# An antibody Fv against leucine-responsive regulatory protein

This site on leucine-responsive regulatory protein mixes two kinds of chemistry. Its helices, strands and loops carry arginines, lysines and acidic side chains, with prolines and other nonpolar groups set among them. A binder has to cover the nonpolar surface while leaving the neighbouring charges either paired or exposed to water.

Target sequence: MDQLDRRIITALQHNARESTTKIAAKLGVARTTVHERIQRMEERGVIAGYSVVLSAPEDAPRVQVVVLLEVQQKETKRIIKRLETYPEVKLCLSINGEFDLLLSAEAPRIEDLDILVDELAKIPGVSRTNTSVVFGRRIDRN

Starting Fv: VH: QVQLVQSGAEVKKPGASVKVSCKAFGYTFTSYLIHWVRQAPGQGLEWVGWISPSSGETNYAQKFQGRVTMTRDTSISTAYMELSRLRSDDTAVYYCARRKSFSPGFDIWGQGTMVTVSS VL: DIQMTQSPSSVSASVGDRVTIACRASESIDKFLNWYQQRPGKAPQLLIYASSKLQSGVPSRFSGSGSGTDFTLTINSLQPEDFATYYCQQDFSLPFTFGGGTKLEIK

Structure prediction before any mutation:
Amino acid sequence: MDQLDRRIITALQHNARESTTKIAAKLGVARTTVHERIQRMEERGVIAGYSVVLSAPEDAPRVQVVVLLEVQQKETKRIIKRLETYPEVKLCLSINGEFDLLLSAEAPRIEDLDILVDELAKIPGVSRTNTSVVFGRRIDRN
Amino acid sequence: QVQLVQSGAEVKKPGASVKVSCKAFGYTFTSYLIHWVRQAPGQGLEWVGWISPSSGETNYAQKFQGRVTMTRDTSISTAYMELSRLRSDDTAVYYCARRKSFSPGFDIWGQGTMVTVSS
Amino acid sequence: DIQMTQSPSSVSASVGDRVTIACRASESIDKFLNWYQQRPGKAPQLLIYASSKLQSGVPSRFSGSGSGTDFTLTINSLQPEDFATYYCQQDFSLPFTFGGGTKLEIK
């Protein structure tokens, strides 16, 4: 990935819907060059995807939990691969100490998270779970 | 009656894009993921990706990264799959199917949308 | 990615026969395996989930078994409506992957 690729990525991070013509004008290169570079980065997985940022939630407030998992070390990769199938899981961290993984999960209702936690406990290699409901986000610097 | 109803067949030239719709009936649209699966004529099934209707989050198979975009409109209970830069080997029936994140299997499928890419 | 291998690719059988279809995963998927039936010109339909559990409305002549890497679908006493193509599918990890299919034809 060269300097031009990085500049294209920066432009898309500011406005993912900006036309290749406008990006090319900003960077002083041909439109076809920008198009080919973006396509190559998408095909290679350098650009994994695009998302939208909403100004406000559309639905009811979401319930959040933090889940700690104790896992057998040899099973950790398989467990993480399994966790990727649950869109409710927003964060998965490897940690040290009494537990091995820390998860953040969200859903519209607490009942959905209860089902999720039950499913996590059944994954082979998960020996213990500890779940805490998040009452509020008191300090959030991201 | 729970069902998924897809848009009609499409004929496209190489290099074009196609957008297939999938409208949900008879259940809470935001409670299930919508997966897209395709089947080339006489061939097996291939997973394309999923979208969460509640959050709009997506996950695409690596093969389709950069060419597929999945969206939804919760106000009309409809999911969409757009595939760009079409090639002849994209000729297939495209299915939408629902799945809860913690429930196994695709229990309801759309009827399929034939997309034909020919020069 | 987890590769799913089905065998046989096709089988010819008569009404009343018993048929067994095999599915093998390239790595352990525990019990996260589903079976689908696809009749010609129709969408697939879920038959078996979690390796061995029957989907609602599926006749009891269908059964599934297996865990880890080796799985089977068994159809006892074939009926005319059972002549179709059968697919296994893992939903243990992304990307979800399907077996190549087994076409069951009437003799």

All structures and binding outcomes here come from computation, not experiment. Numbering runs sequentially along each chain rather than following an antibody scheme. Binder residues carry a VH or VL prefix, and unprefixed residues belong to the target. Each round mutates the current lead, which is initially the starting Fv.

## CDR-L1 and target R82

In round 1, VL F32Y likely beats the starting Fv on binding. Both rings rest against target R82. Tyrosine keeps an aromatic face and adds a hydroxyl that may suit the polar surroundings, although no new contact explains the gain. The mutation is carried forward.

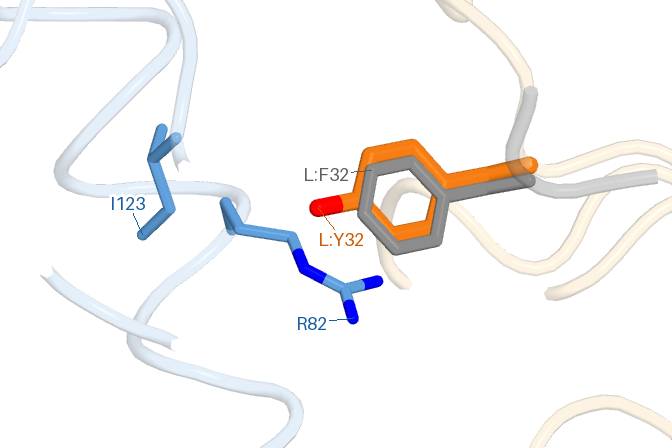
VL F32Y beside target R82 and I123, with the old side chain gray, the new one orange and target residues blue. The close-ups each come from a single predicted structure, whose polar contacts are dashed; the text goes by what most predictions agree on, which may be fewer bonds.

## The loop around target P87 and its neighbours

Round 2 puts VH L33I into CDR-H1, and predicted binding stays about level. Either isomer lies against target P87. Elsewhere, VH E57 gains packing against K90 and VH K100 forms a salt bridge with D112, without a clear net benefit. The current lead is unchanged.

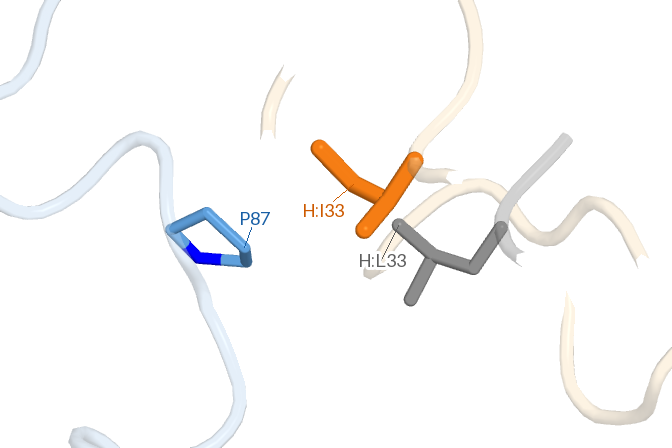
VH L33I with target P87.

Round 3 combines VH S52Y and VH E57T in CDR-H2 with VL S93A in CDR-L3, and the interface is predicted to become stronger. VH S52 has no steady partner, whereas tyrosine reaches target P87. VH T57 replaces a salt bridge to K90 with a hydrogen bond, and VL A93 touches K81 as the serine does. Aromatic rings pack well against proline, which offers a plausible explanation, but no single mutation can take the credit. All three are kept.

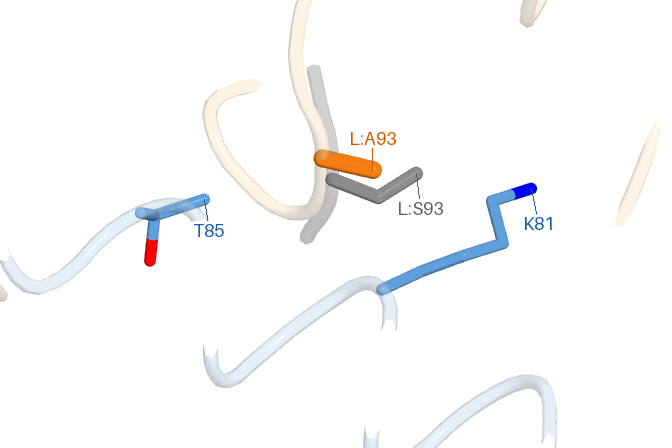
VL S93A with target K81 and T85.

## CDR-H3 and the helix bearing target I115

Against the current lead, round 4's VH F102G likely wins on binding. Phenylalanine leans on target I115 and E119, while glycine only grazes Y86 and E119. Other contacts appear: VH S31 hydrogen-bonds to D112, VH Y52 meets E88, and VH S54 meets P108. VH S101 loses its contact with P87, but VH R99 no longer sits close to the similarly charged R82. Removing the ring may let the VH loops settle more favorably. Glycine joins the current lead.

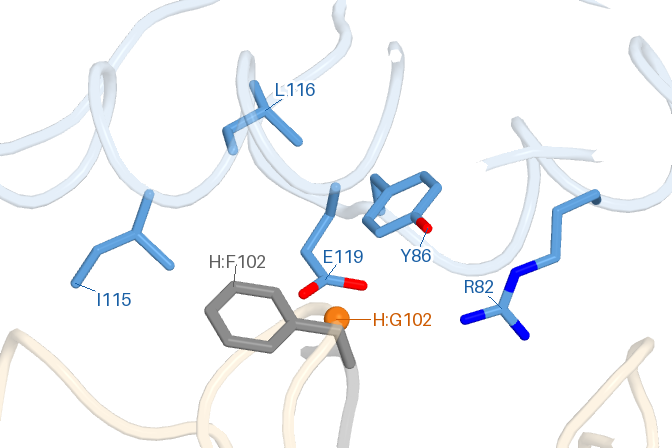
VH F102G among target R82, Y86, I115, L116 and E119.

## CDR-L3 and the helix from target R78 to T85

With VL L94R in place in round 5, predicted binding falls sharply. Leucine sits against target T85. The arginine variant cannot be placed reliably, so its contacts are unknown. A long, positive side chain may be ill suited to a helix that already carries K81 and R82. Leucine stays.

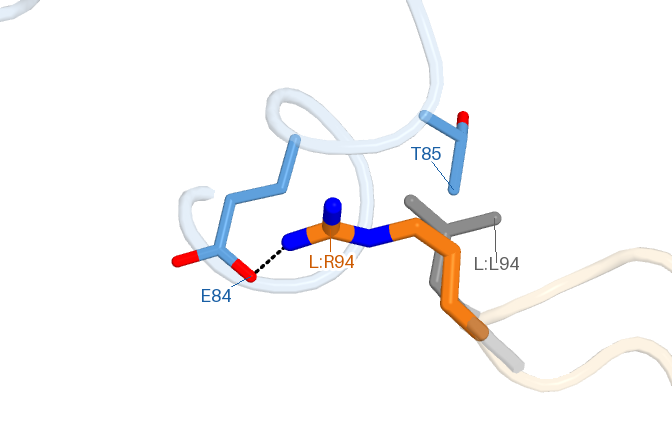
VL L94R with target E84 and T85.

Under VL F96N, in round 6, the interface is expected to weaken. Phenylalanine also covers target T85, but the smaller, polar asparagine finds no lasting partner. VH S54 gains a backbone hydrogen bond to R62, yet VH K100 loses D112 and I115, VH S101 loses its hydrogen bond to E88, and VH R99 again lies near R82. The ring may therefore help position CDR-H3 as well, and it is retained.

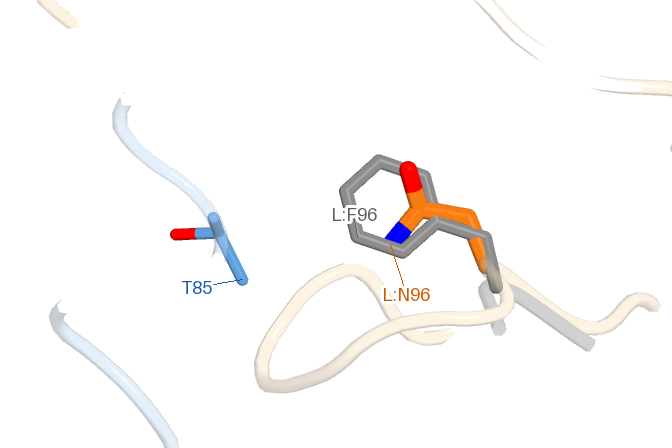
VL F96N with target T85.

Round 7's VL F92E likely loses to the current lead on binding, by a wide margin. Phenylalanine lies across target R78 and R82, with a backbone hydrogen bond to the latter. Glutamate complements their charge in principle, but the variant yields no trustworthy bound structure. One inference is that charge cannot replace the broad packing surface a ring offers these arginines. The mutation is dropped.

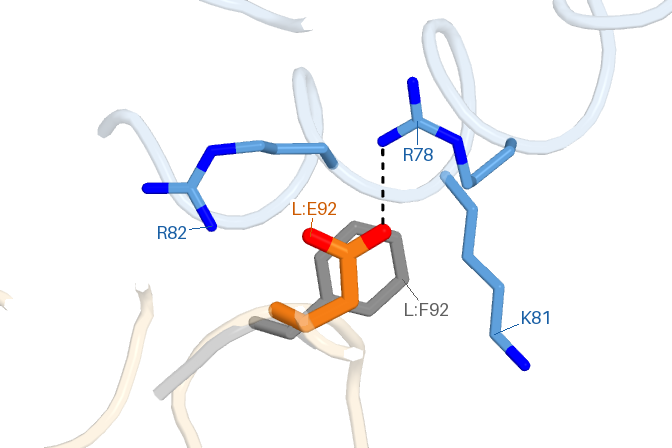
VL F92E with target R78, K81 and R82.

## Contacts around target P87, P108 and R82

Round 8 returns to VH L33I, and predicted binding rises. The contact with target P87 persists, while VH T30 gains P108 and VH S54 makes a backbone hydrogen bond to R62. This mutation makes little difference in round 2, so its value appears to depend on the changes adopted since. Isoleucine's branching may suit the way the VH loops now sit. It enters the current lead.

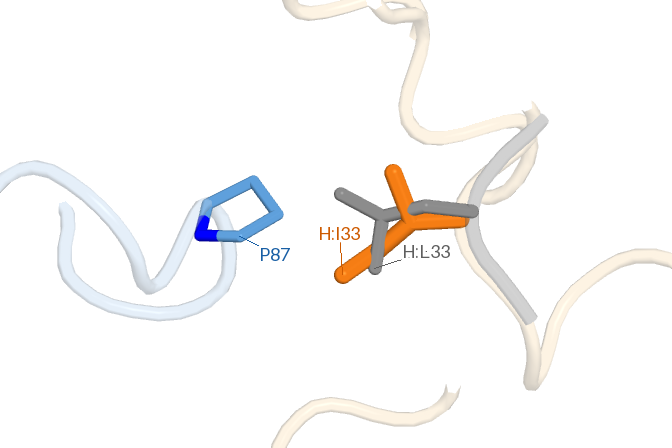
VH L33I beside target P87.

Under round 9's combination of VH S31N, VH Y52W and VL Y32L, the modelled interface becomes much weaker. VH N31 gives up serine's hydrogen bond to target D112 and merely brushes R109. VH W52 keeps P87 and E88 and extends to A107 and P108, while VL L32 still meets R82 but lacks an aromatic face.

Elsewhere, VL S28 gains a hydrogen bond to R78 and VH K100 escapes the nearby positive charge of R109, but VH T30 loses P108 and VH S54 loses R62. Tryptophan's wider reach does not rescue the set, and the blame cannot be assigned to one member. None is kept.

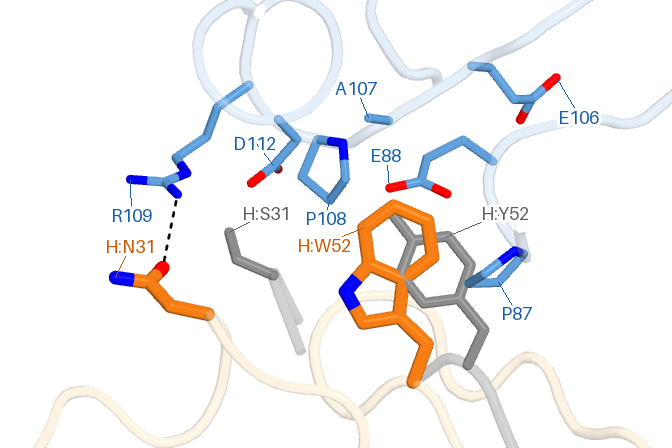
VH Y52W and VH S31N with target P87, E88, E106, A107, P108, R109 and D112.

## CDR-H2 and target K90

In round 10, VH S55D likely ties with the current lead on binding. A hydrogen bond to target K90 becomes a salt bridge, while VH T30 loses P108 and VH S54 loses its backbone bond to R62. Those losses, or the cost of stripping water from a carboxylate, may cancel the benefit of pairing charges. Serine remains.

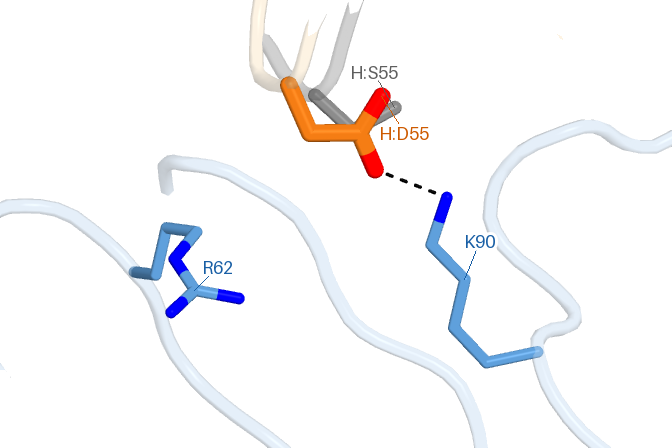
VH S55D with target R62 and K90.

## CDR-L3 and target R78 and R82

With VL F92L in round 11, computed binding falls. Leucine still touches target R82 but loses both the packing against R78 and the backbone hydrogen bond to R82. VH T30 also parts from P108. Taken with the glutamate result, this suggests that the position needs a broad, flat ring, and that nonpolar character alone is insufficient. The current lead keeps phenylalanine.

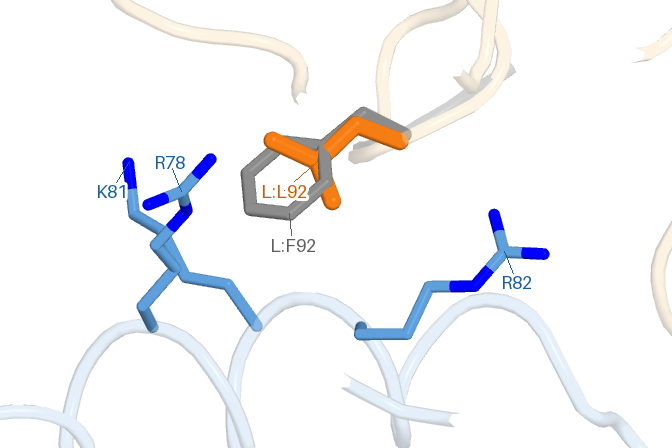
VL F92L with target R78, K81 and R82.

## CDR-H2 and target E106 to P108

Round 12 introduces VH S54Y, leaving the predicted interface neither clearly stronger nor weaker. Serine contacts target P108 and makes a backbone hydrogen bond to R62. Tyrosine instead hydrogen-bonds to E106 and lies along E106, A107 and P108. Meanwhile, VH S55 and VH T57 lose their hydrogen bonds to K90, so the loop seems to trade one attachment for another. The mutation is not adopted.

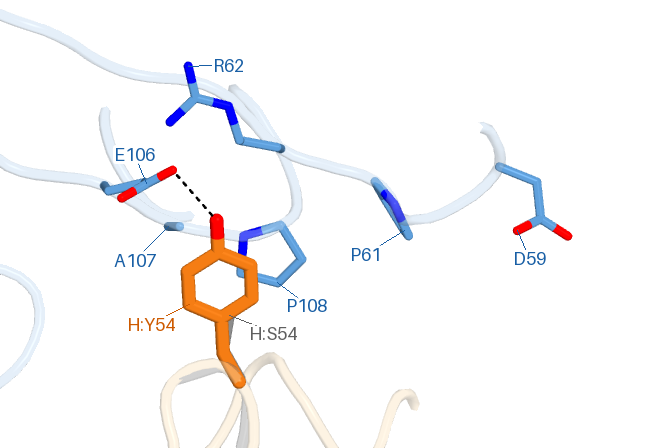
VH S54Y with target D59, P61, R62, E106, A107 and P108.

## CDR-L1 and target R78

Against the current lead, VL D30L likely loses on binding in round 13. Aspartate forms a salt bridge with target R78 and touches P124. Leucine touches both but cannot pair with the charge, and VL S28 loses its backbone hydrogen bond to R78. Nonpolar contact appears a poor substitute for these polar links, and aspartate stays.

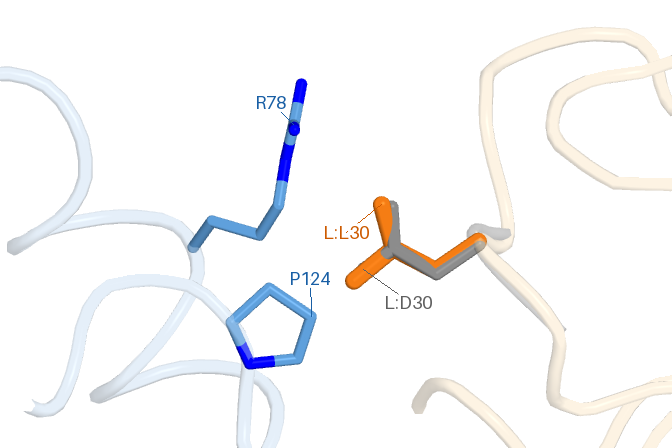
VL D30L with target R78 and P124, the old binder superimposed on the new pose.

## CDR-H2 and target P87

With VH W50E in round 14, binding is predicted to fall. Tryptophan rests against target P87, whereas glutamate holds no steady contact. The probable cost is the loss of a large ring over the proline, which offers a carboxylate no charge to pair with. Tryptophan is retained.

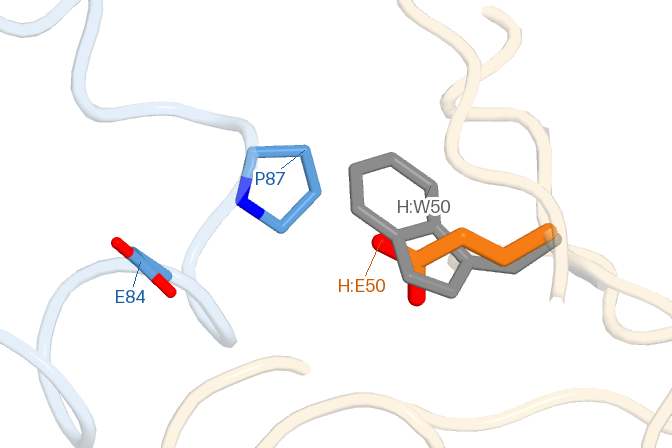
VH W50E with target E84 and P87.

## What the site wants from a binder

The best design overall comes from round 8 and carries VH L33I, S52Y, E57T and F102G, together with VL F32Y and S93A. It is predicted to bind far better than the starting Fv, and its interface is modelled with confidence.

Final Fv: VH: QVQLVQSGAEVKKPGASVKVSCKAFGYTFTSYIIHWVRQAPGQGLEWVGWIYPSSGTTNYAQKFQGRVTMTRDTSISTAYMELSRLRSDDTAVYYCARRKSGSPGFDIWGQGTMVTVSS VL: DIQMTQSPSSVSASVGDRVTIACRASESIDKYLNWYQQRPGKAPQLLIYASSKLQSGVPSRFSGSGSGTDFTLTINSLQPEDFATYYCQQDFALPFTFGGGTKLEIK

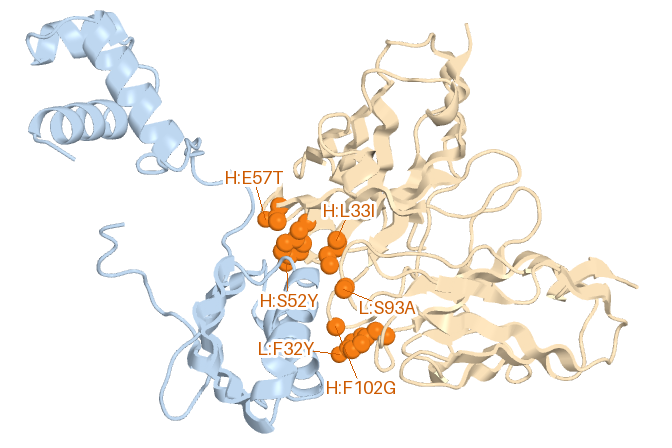
The whole final complex, with the target pale blue, the binder pale orange and side chains that differ from the start shown as orange spheres.

Along the target's basic helix, the predictions favor aromatic packing supported by acidic partners: VL F92 across R78 and R82, VL Y32 against R82, and VL D30 paired with R78. At T85 they favor the nonpolar side chains of VL L94 and VL F96.

Around target P87, they favor a nonpolar and aromatic cluster of VH I33, VH W50 and VH Y52, though the tyrosine is never tested alone. Glycine is preferred to phenylalanine at VH 102. Small polar residues complete the modelled interface, with VH S31 bonding to D112, VH S54 to R62, and VH S55 and VH T57 to K90. Extra bulk at VH 54 or negative charge at VH 55 brings no clear predicted gain.

The predictions argue against replacing the packing residues at VH 50 and VL 92, 94 and 96 with charged or polar side chains, even where a charge looks complementary. They also disfavor leucine in place of either the ring at VL 92 or the acid at VL 30.